The target is hydroxyacylglutathione hydrolase from Eubacteriales, with this sequence: MGQLKIVCAQLGPIDTNTYILMDDEIKEAIVIDPAGSPEEIIKFLENEGYSLDGVLLTHGHHDHIGGLEGLREHYDPWKLRVYAAKPEQEVLMVKDYNLSPMFGEGYTTHANMMINDKQIFEVTSKHKCQCLYTPGHTVGSCCYYFAEEGWLFSGDTLFAGSVGRSDFPTGDAQTLLKSLNHVVMNLPDEVIVYPGHGPSTTIGEERETNPFVER

The starting design is a 90-residue minibinder: MAKELNYEELAEIVKRLKKEGLKARVFVYQDNTLLDEIEVNEELNARAEEVLKKVGDGPLGPIFVHTEDDNVYYVEPDEAKEALKKIASL

The two are predicted to dock like this:
Amino acid sequence: MGQLKIVCAQLGPIDTNTYILMDDEIKEAIVIDPAGSPEEIIKFLENEGYSLDGVLLTHGHHDHIGGLEGLREHYDPWKLRVYAAKPEQEVLMVKDYNLSPMFGEGYTTHANMMINDKQIFEVTSKHKCQCLYTPGHTVGSCCYYFAEEGWLFSGDTLFAGSVGRSDFPTGDAQTLLKSLNHVVMNLPDEVIVYPGHGPSTTIGEERETNPFVER
Amino acid sequence: MAKELNYEELAEIVKRLKKEGLKARVFVYQDNTLLDEIEVNEELNARAEEVLKKVGDGPLGPIFVHTEDDNVYYVEPDEAKEALKKIASL
């Protein structure tokens, strides 16, 4: 089985972690939270000979989706799979919920592949992940759990030493804490957390030290 | 917030949008995968009928209606085929 590799690029207006996952044997790639610079993402993938199988959105705020339409324009809009948790569609579709007016002219977008809670799905021809609903930062925030690799892409639910804000539209503080403590903290200690902002961490480190984790 | 409707309510919203000439889009899913994105205009009925024909007896996923003023209305999958049939006959 080919192995996925991770590249992290800080893109967009507030240096959001965009993750590119790649398998060199099959030349397939996935982008998680294309925050900006779609031309640079496209150039990287095409110069290295990768096909783009899909885009995974942890949530629909502009700083995580700002490059999405550029990718969709370049790759066939009907073949490029853009995934989000089903409840997050409303955030993507409503300008004030996706926060695009805070950064420029407001816009709307959508996911063409809605995902159910705990759904396991193939992200490449050989690799799969599980969508875990973790609402609270937004109504449909989710994490993508790669169980075979031991990776969690947590978006703005869990950061090293902190959690995401819950005071934007569709956010809720109590819901975020439930997601953290009843979903995210159920994962094994060894799982590496790749957040939407800031450095990576592990579930074990956050279980011991994160002030929002219940003890 | 997106507002969940039954098939009659969604069809009535679309009928109003079409009659008033307000910009809106209808997103039709099958098994959580987008099948079509249809503008609410003079071609709406024909496009909706094409989707019904393509799907045949198969199930639809939810239908979302997004209006120019950022309202989102939807029906769950069990309402979707009847909603689309009514839209096709507007």

The site spans the target's helical residues from Lys86 to Tyr97, loop residues including Trp78 and Asn112, and a strand carrying Met113 and Met114. The binder's Asn32 and Leu34 pair backbone to backbone with target Met114 and Asn112, while side chains from neighbouring strands cover target Gln89 and Met93. All structures and binding changes here are a computational model's predictions, not measurements. Each variant is compared with the parent sequence, meaning the best design so far.

What happens when N32D puts a negative charge in a binder loop? The mutation is expected to hurt. In the parent sequence, Asn32 rests against target Met114 and hydrogen-bonds to target Asn116. Aspartate has nearly the same shape, but its side chain cannot donate a hydrogen bond and costs more to remove from water. Either could matter, though the variant has no reliable pose to inspect.

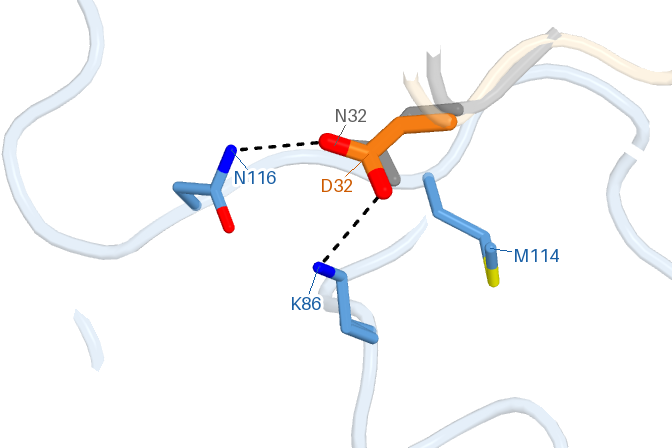
N32D is shown near target Lys86, Met114 and Asn116, with the old side chain gray, the new one orange and target residues blue. Only one of the repeated predictions is pictured each time, with dashes for its possible hydrogen bonds; a bond that most other predictions lack is treated as absent in the text.

Can a small polar residue serve on the third strand, as in L34S? This variant comes out far behind in the prediction. Binder Leu34 lies against target Trp78 and Asn112, and with serine there the model cannot place the binder with confidence. Serine has the same backbone groups to offer, so the lost nonpolar surface is the likelier cause.

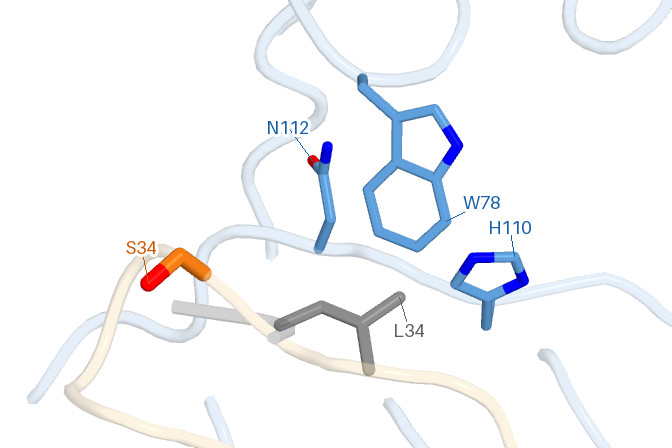
L34S is laid onto the parent's pose beside target Trp78, His110 and Asn112.

How does L35R+D36Y, just along that strand, fare? It is far less likely to bind, by the model. Binder Leu35 and Asp36 only graze target Trp78. Arginine and tyrosine can both stack on a tryptophan, yet no dependable complex emerges. Such faint original contacts do not explain the loss, and neither mutation can be blamed alone.

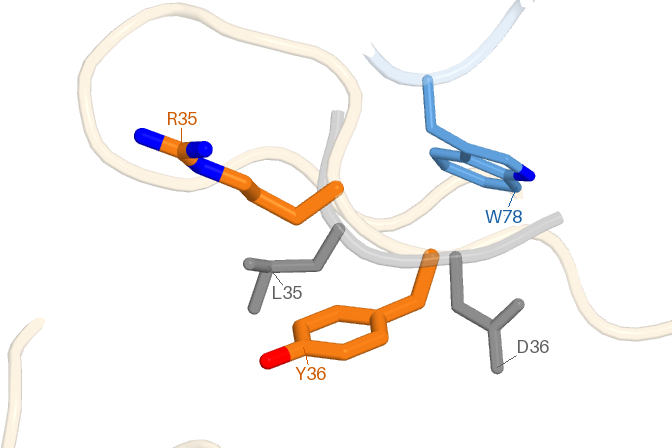
L35R+D36Y is overlaid on the parent's pose next to target Trp78.

What about L34I, which exchanges leucine for its isomer? It is expected to hurt badly. The parent's fit against target Trp78 and Asn112 gives way to an uncertain placement. Isoleucine is just as hydrophobic as leucine but branches closer to the backbone, which suggests that shape matters here as well as greasiness.

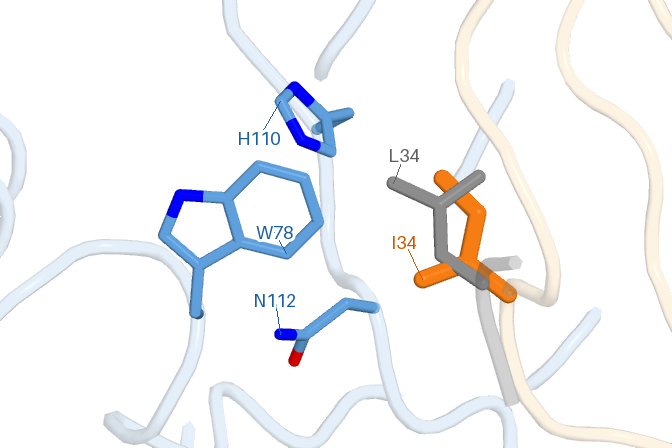
L34I appears with target Trp78, His110 and Asn112.

Does P59N, in a binder loop, make any difference? It comes out ahead in the prediction and joins the parent sequence. Neither proline nor asparagine keeps a steady contact with the target, so contacts do not account for the gain. Removing proline's ring may let the loop settle differently, but that is conjecture.

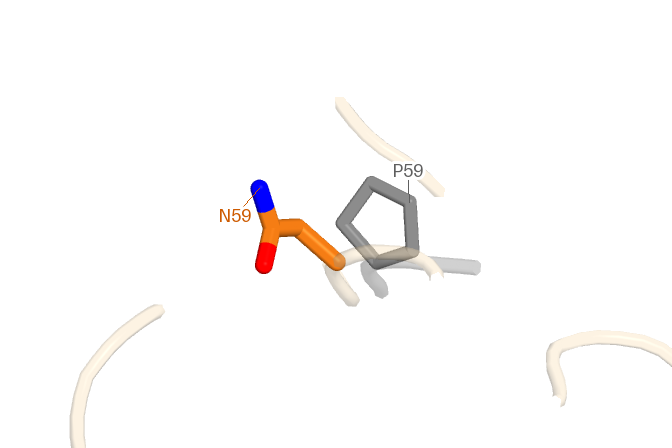
P59N is shown with no target residue near enough to draw.

What follows when D70Q removes a charge from the fifth strand? By the model, binding becomes much less likely. In the current parent sequence, Asp70 nestles against target Val94 and Lys95 and hydrogen-bonds to the Lys95 backbone. The variant finds no convincing pose. Glutamine may be too long for that backbone bond, and it also gives up any charge attraction to the lysine.

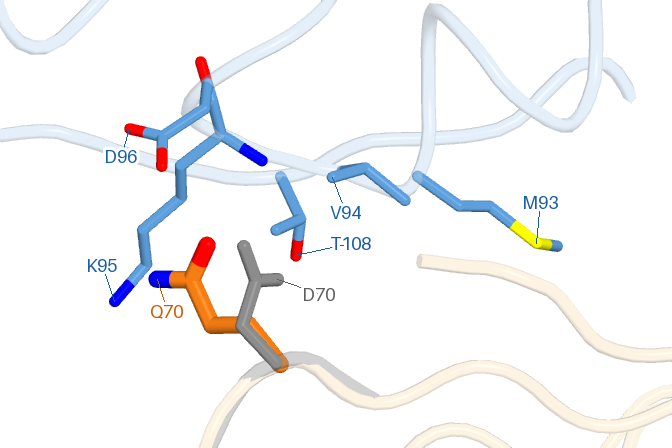
D70Q is laid onto the parent's pose among target Met93, Val94, Lys95 and Asp96.

Where does A2V+N32D land? The pair comes out behind in the prediction. Binder Val2 still touches target Glu90 but lacks the hydrogen bond that the Ala2 backbone makes to it. Binder Asp32 keeps the contacts with target Met114 and Asn116 and adds a salt bridge to target Lys86. Elsewhere, binder Asp70 now sits near the like charge of target Asp96. The lost bond and the repulsion may outweigh the salt bridge, although the two mutations' shares cannot be separated here.

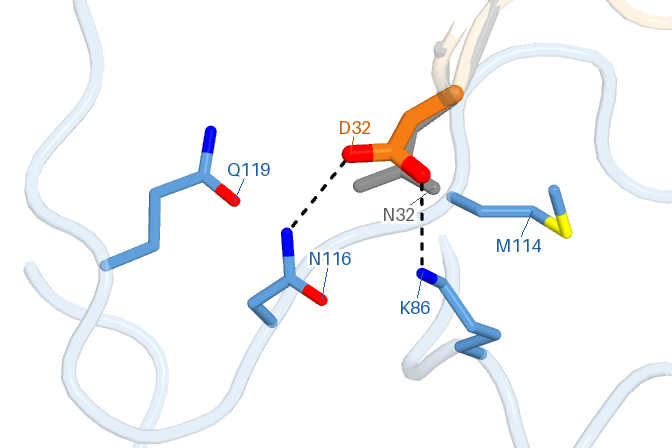
The N32D mutation of this pair is shown with target Lys86, Met114, Asn116 and Gln119.

What do the larger aromatic side chains of A2Y+Y29W do? Together they are expected to help, and both are carried forward. Binder Tyr2 loses the backbone bond to target Glu90 but lies across both Glu90 and Val94. Binder Trp29 gives up tyrosine's hydrogen bonds to target Gln89 and the Ala111 backbone, resting instead on Gln89, Met93 and Met114.

The effects spread. Binder Asp70 gains a salt bridge to target Lys95, while binder Phe27, Asn32 and Phe64 lose their respective contacts with target Met93, Asn116 and Met114. With so many exchanges, this variant alone cannot say which mutation earns the gain.

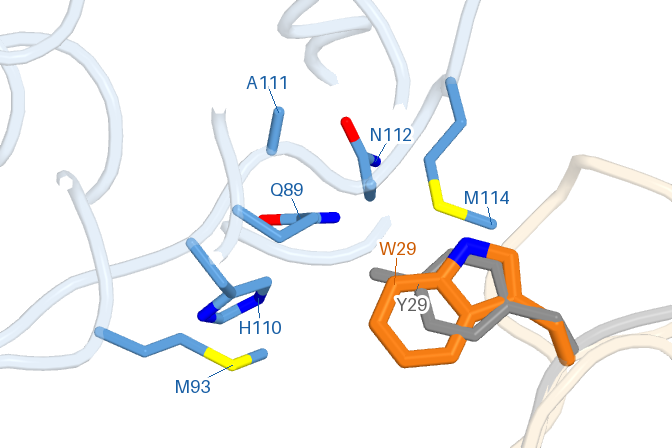
The Y29W mutation is shown amid target Gln89, Met93, Ala111, Asn112 and Met114.

How does the third strand take L34V+E37Y? The prediction puts it far behind. Binder Leu34 and Glu37 both lean on target Trp78 in the parent sequence, whereas the variant has no settled position. Valine branches early, like isoleucine, so the result fits a preference for leucine at position 34, though Tyr37 could also contribute.

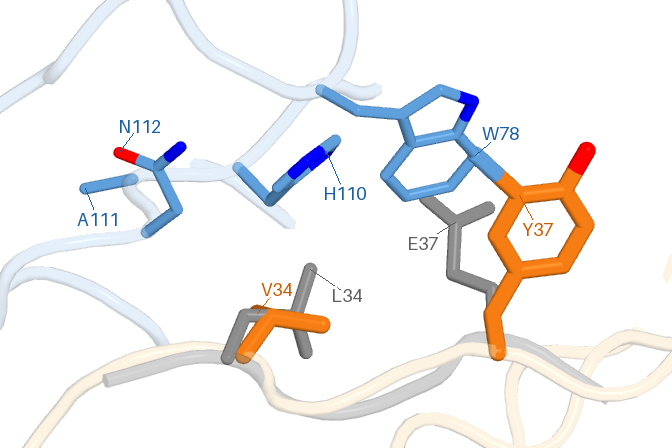
L34V+E37Y appears beside target Trp78, His110, Ala111 and Asn112.

What comes of G58K, next to the binder's Asn59? The variant is much less likely to bind, by the model. Neither residue touches the target consistently, leaving the contacts silent on the cause. Glycine can adopt backbone angles that strain other residues, and the loop may depend on that freedom.

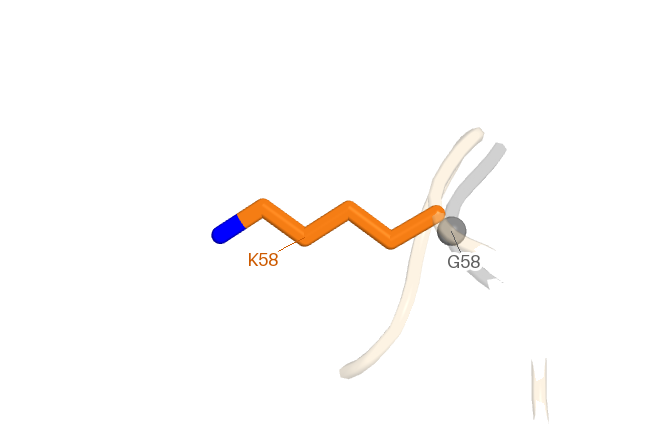
G58K is shown without target residues, since none lies close enough.

Does the hydroxyl added by F64Y matter? The variant comes out about level in the prediction, and the parent sequence keeps phenylalanine. Binder Phe64 contacts target Gln89 and Met93, while Tyr64 retains only Met93 and gains no hydrogen bond to the target. The ring against methionine may be the useful part, and both residues supply it.

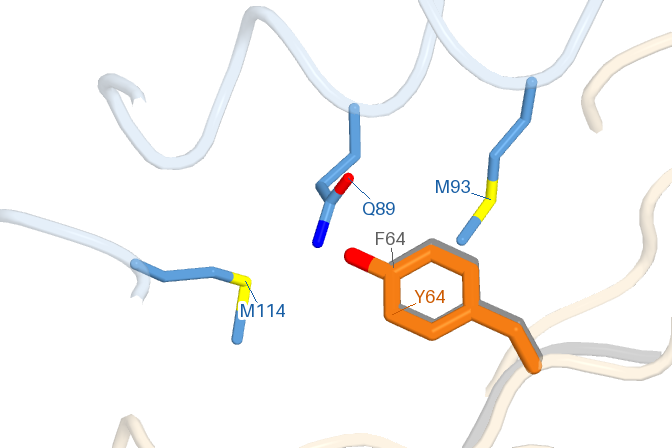
F64Y is shown with target Gln89, Met93 and Met114.

And if A11Y+H66N alters a helix and a strand together? This combination is expected to hurt greatly. Binder Ala11 has no lasting target contact, and His66 sits against target Thr108. The variant cannot be placed reliably. Asparagine might cover the threonine poorly, or a bulky tyrosine might disturb the binder's own fold, and the pair does not distinguish these possibilities.

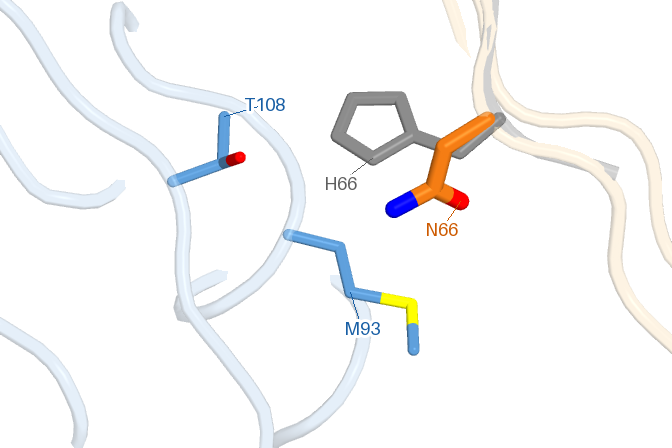
The H66N mutation is laid onto the parent's pose near target Met93 and Thr108.

What is the effect of T33I, which makes a third-strand residue more hydrophobic? By the model, binding is about as likely as before, so Thr33 stays. Both side chains rest against target Met113. Both also branch at the first side-chain carbon and suit a strand, which may be why the exchange matters so little.

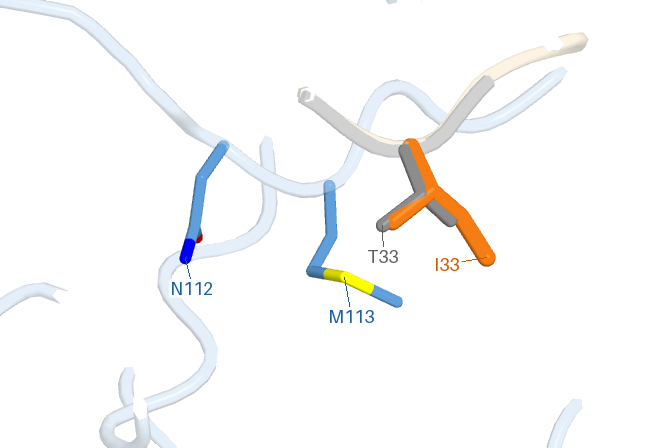
T33I appears alongside target Asn112 and Met113.

What if W29Y restores the original residue while Tyr2 remains? It comes out ahead in the prediction and becomes the parent sequence. Binder Tyr29 gives up tryptophan's contact with target Met93, but again hydrogen-bonds to Gln89 and the Ala111 backbone while lying against Asn112 and Met114. Binder Asn32 regains its bond to target Asn116, and binder Phe64 returns to target Met114. Binder Asp70 trades its salt bridge with target Lys95 for a bond to that residue's backbone.

Tyrosine's hydroxyl and smaller ring seem to suit this partly polar spot. The comparison also untangles A2Y+Y29W: its predicted gain evidently comes from A2Y, in spite of the tryptophan.

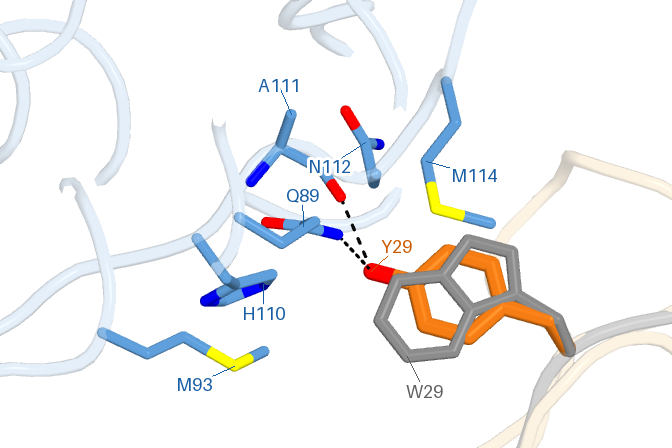
W29Y is shown among target Gln89, Met93, Ala111, Asn112 and Met114.

How does Y29V+P77Q compare? It falls far behind in the prediction and is not kept. Binder Tyr29 engages target Gln89, Ala111, Asn112 and Met114, whereas binder Pro77 merely brushes target Lys86. The variant yields no trustworthy pose. Valine lacks both the reach and the hydroxyl of tyrosine, making it the natural suspect, but P77Q is not tested separately.

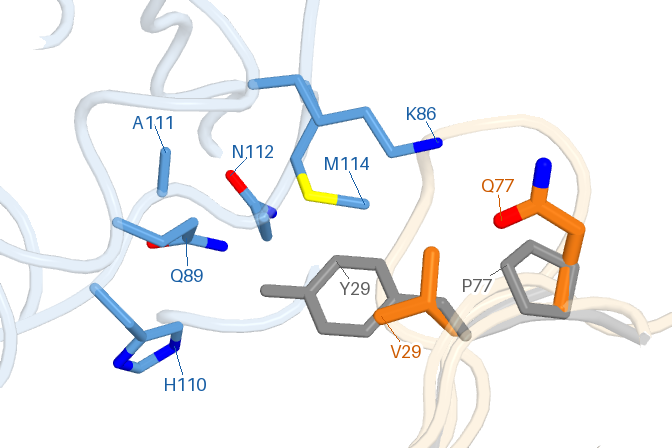
Y29V+P77Q is overlaid on the parent's pose with target Lys86, Gln89, Ala111, Asn112 and Met114.

The best design overall carries A2Y+P59N, has a confidently modelled interface and comes out far ahead of the start in the prediction. Its sequence is: MYKELNYEELAEIVKRLKKEGLKARVFVYQDNTLLDEIEVNEELNARAEEVLKKVGDGNLGPIFVHTEDDNVYYVEPDEAKEALKKIASL

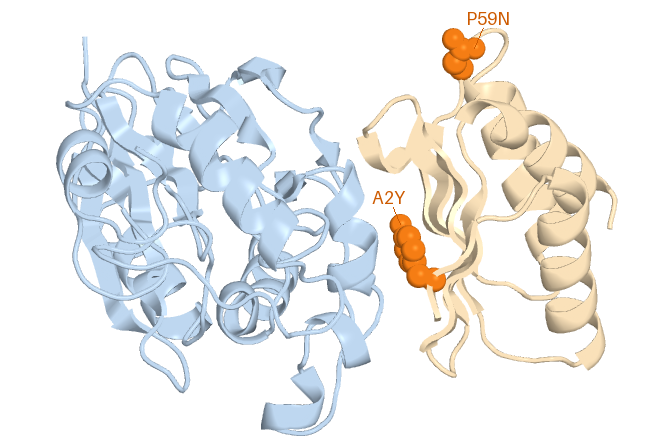
The whole final complex is shown with the target pale blue, the binder pale orange and the side chains changed by A2Y+P59N as orange spheres.

Against this target, the predictions favor a binder that pairs its backbone with target Asn112 and Met114 and surrounds that pairing with well-fitted side chains. On the binder, that means leucine at 34 against target Trp78, neutral asparagine at 32 beside target Asn116, and tyrosine at 29 bonding to target Gln89 and Ala111. Along the target's helical stretch, they favor binder Tyr2 over Glu90 and Val94, an aromatic ring at binder position 64 against Met93, and the short, acidic binder Asp70 beside Lys95. Binder position 33 accepts threonine or isoleucine, and the loop away from the target does best with Gly58 and Asn59.

The predictions argue against serine or early-branching side chains at binder position 34, aspartate at 32, tryptophan at 29, glutamine at 70 and lysine at 58. They also suggest caution over shrinking binder Tyr29, replacing His66 or enlarging residues 35 to 37, although that evidence comes only from paired mutations.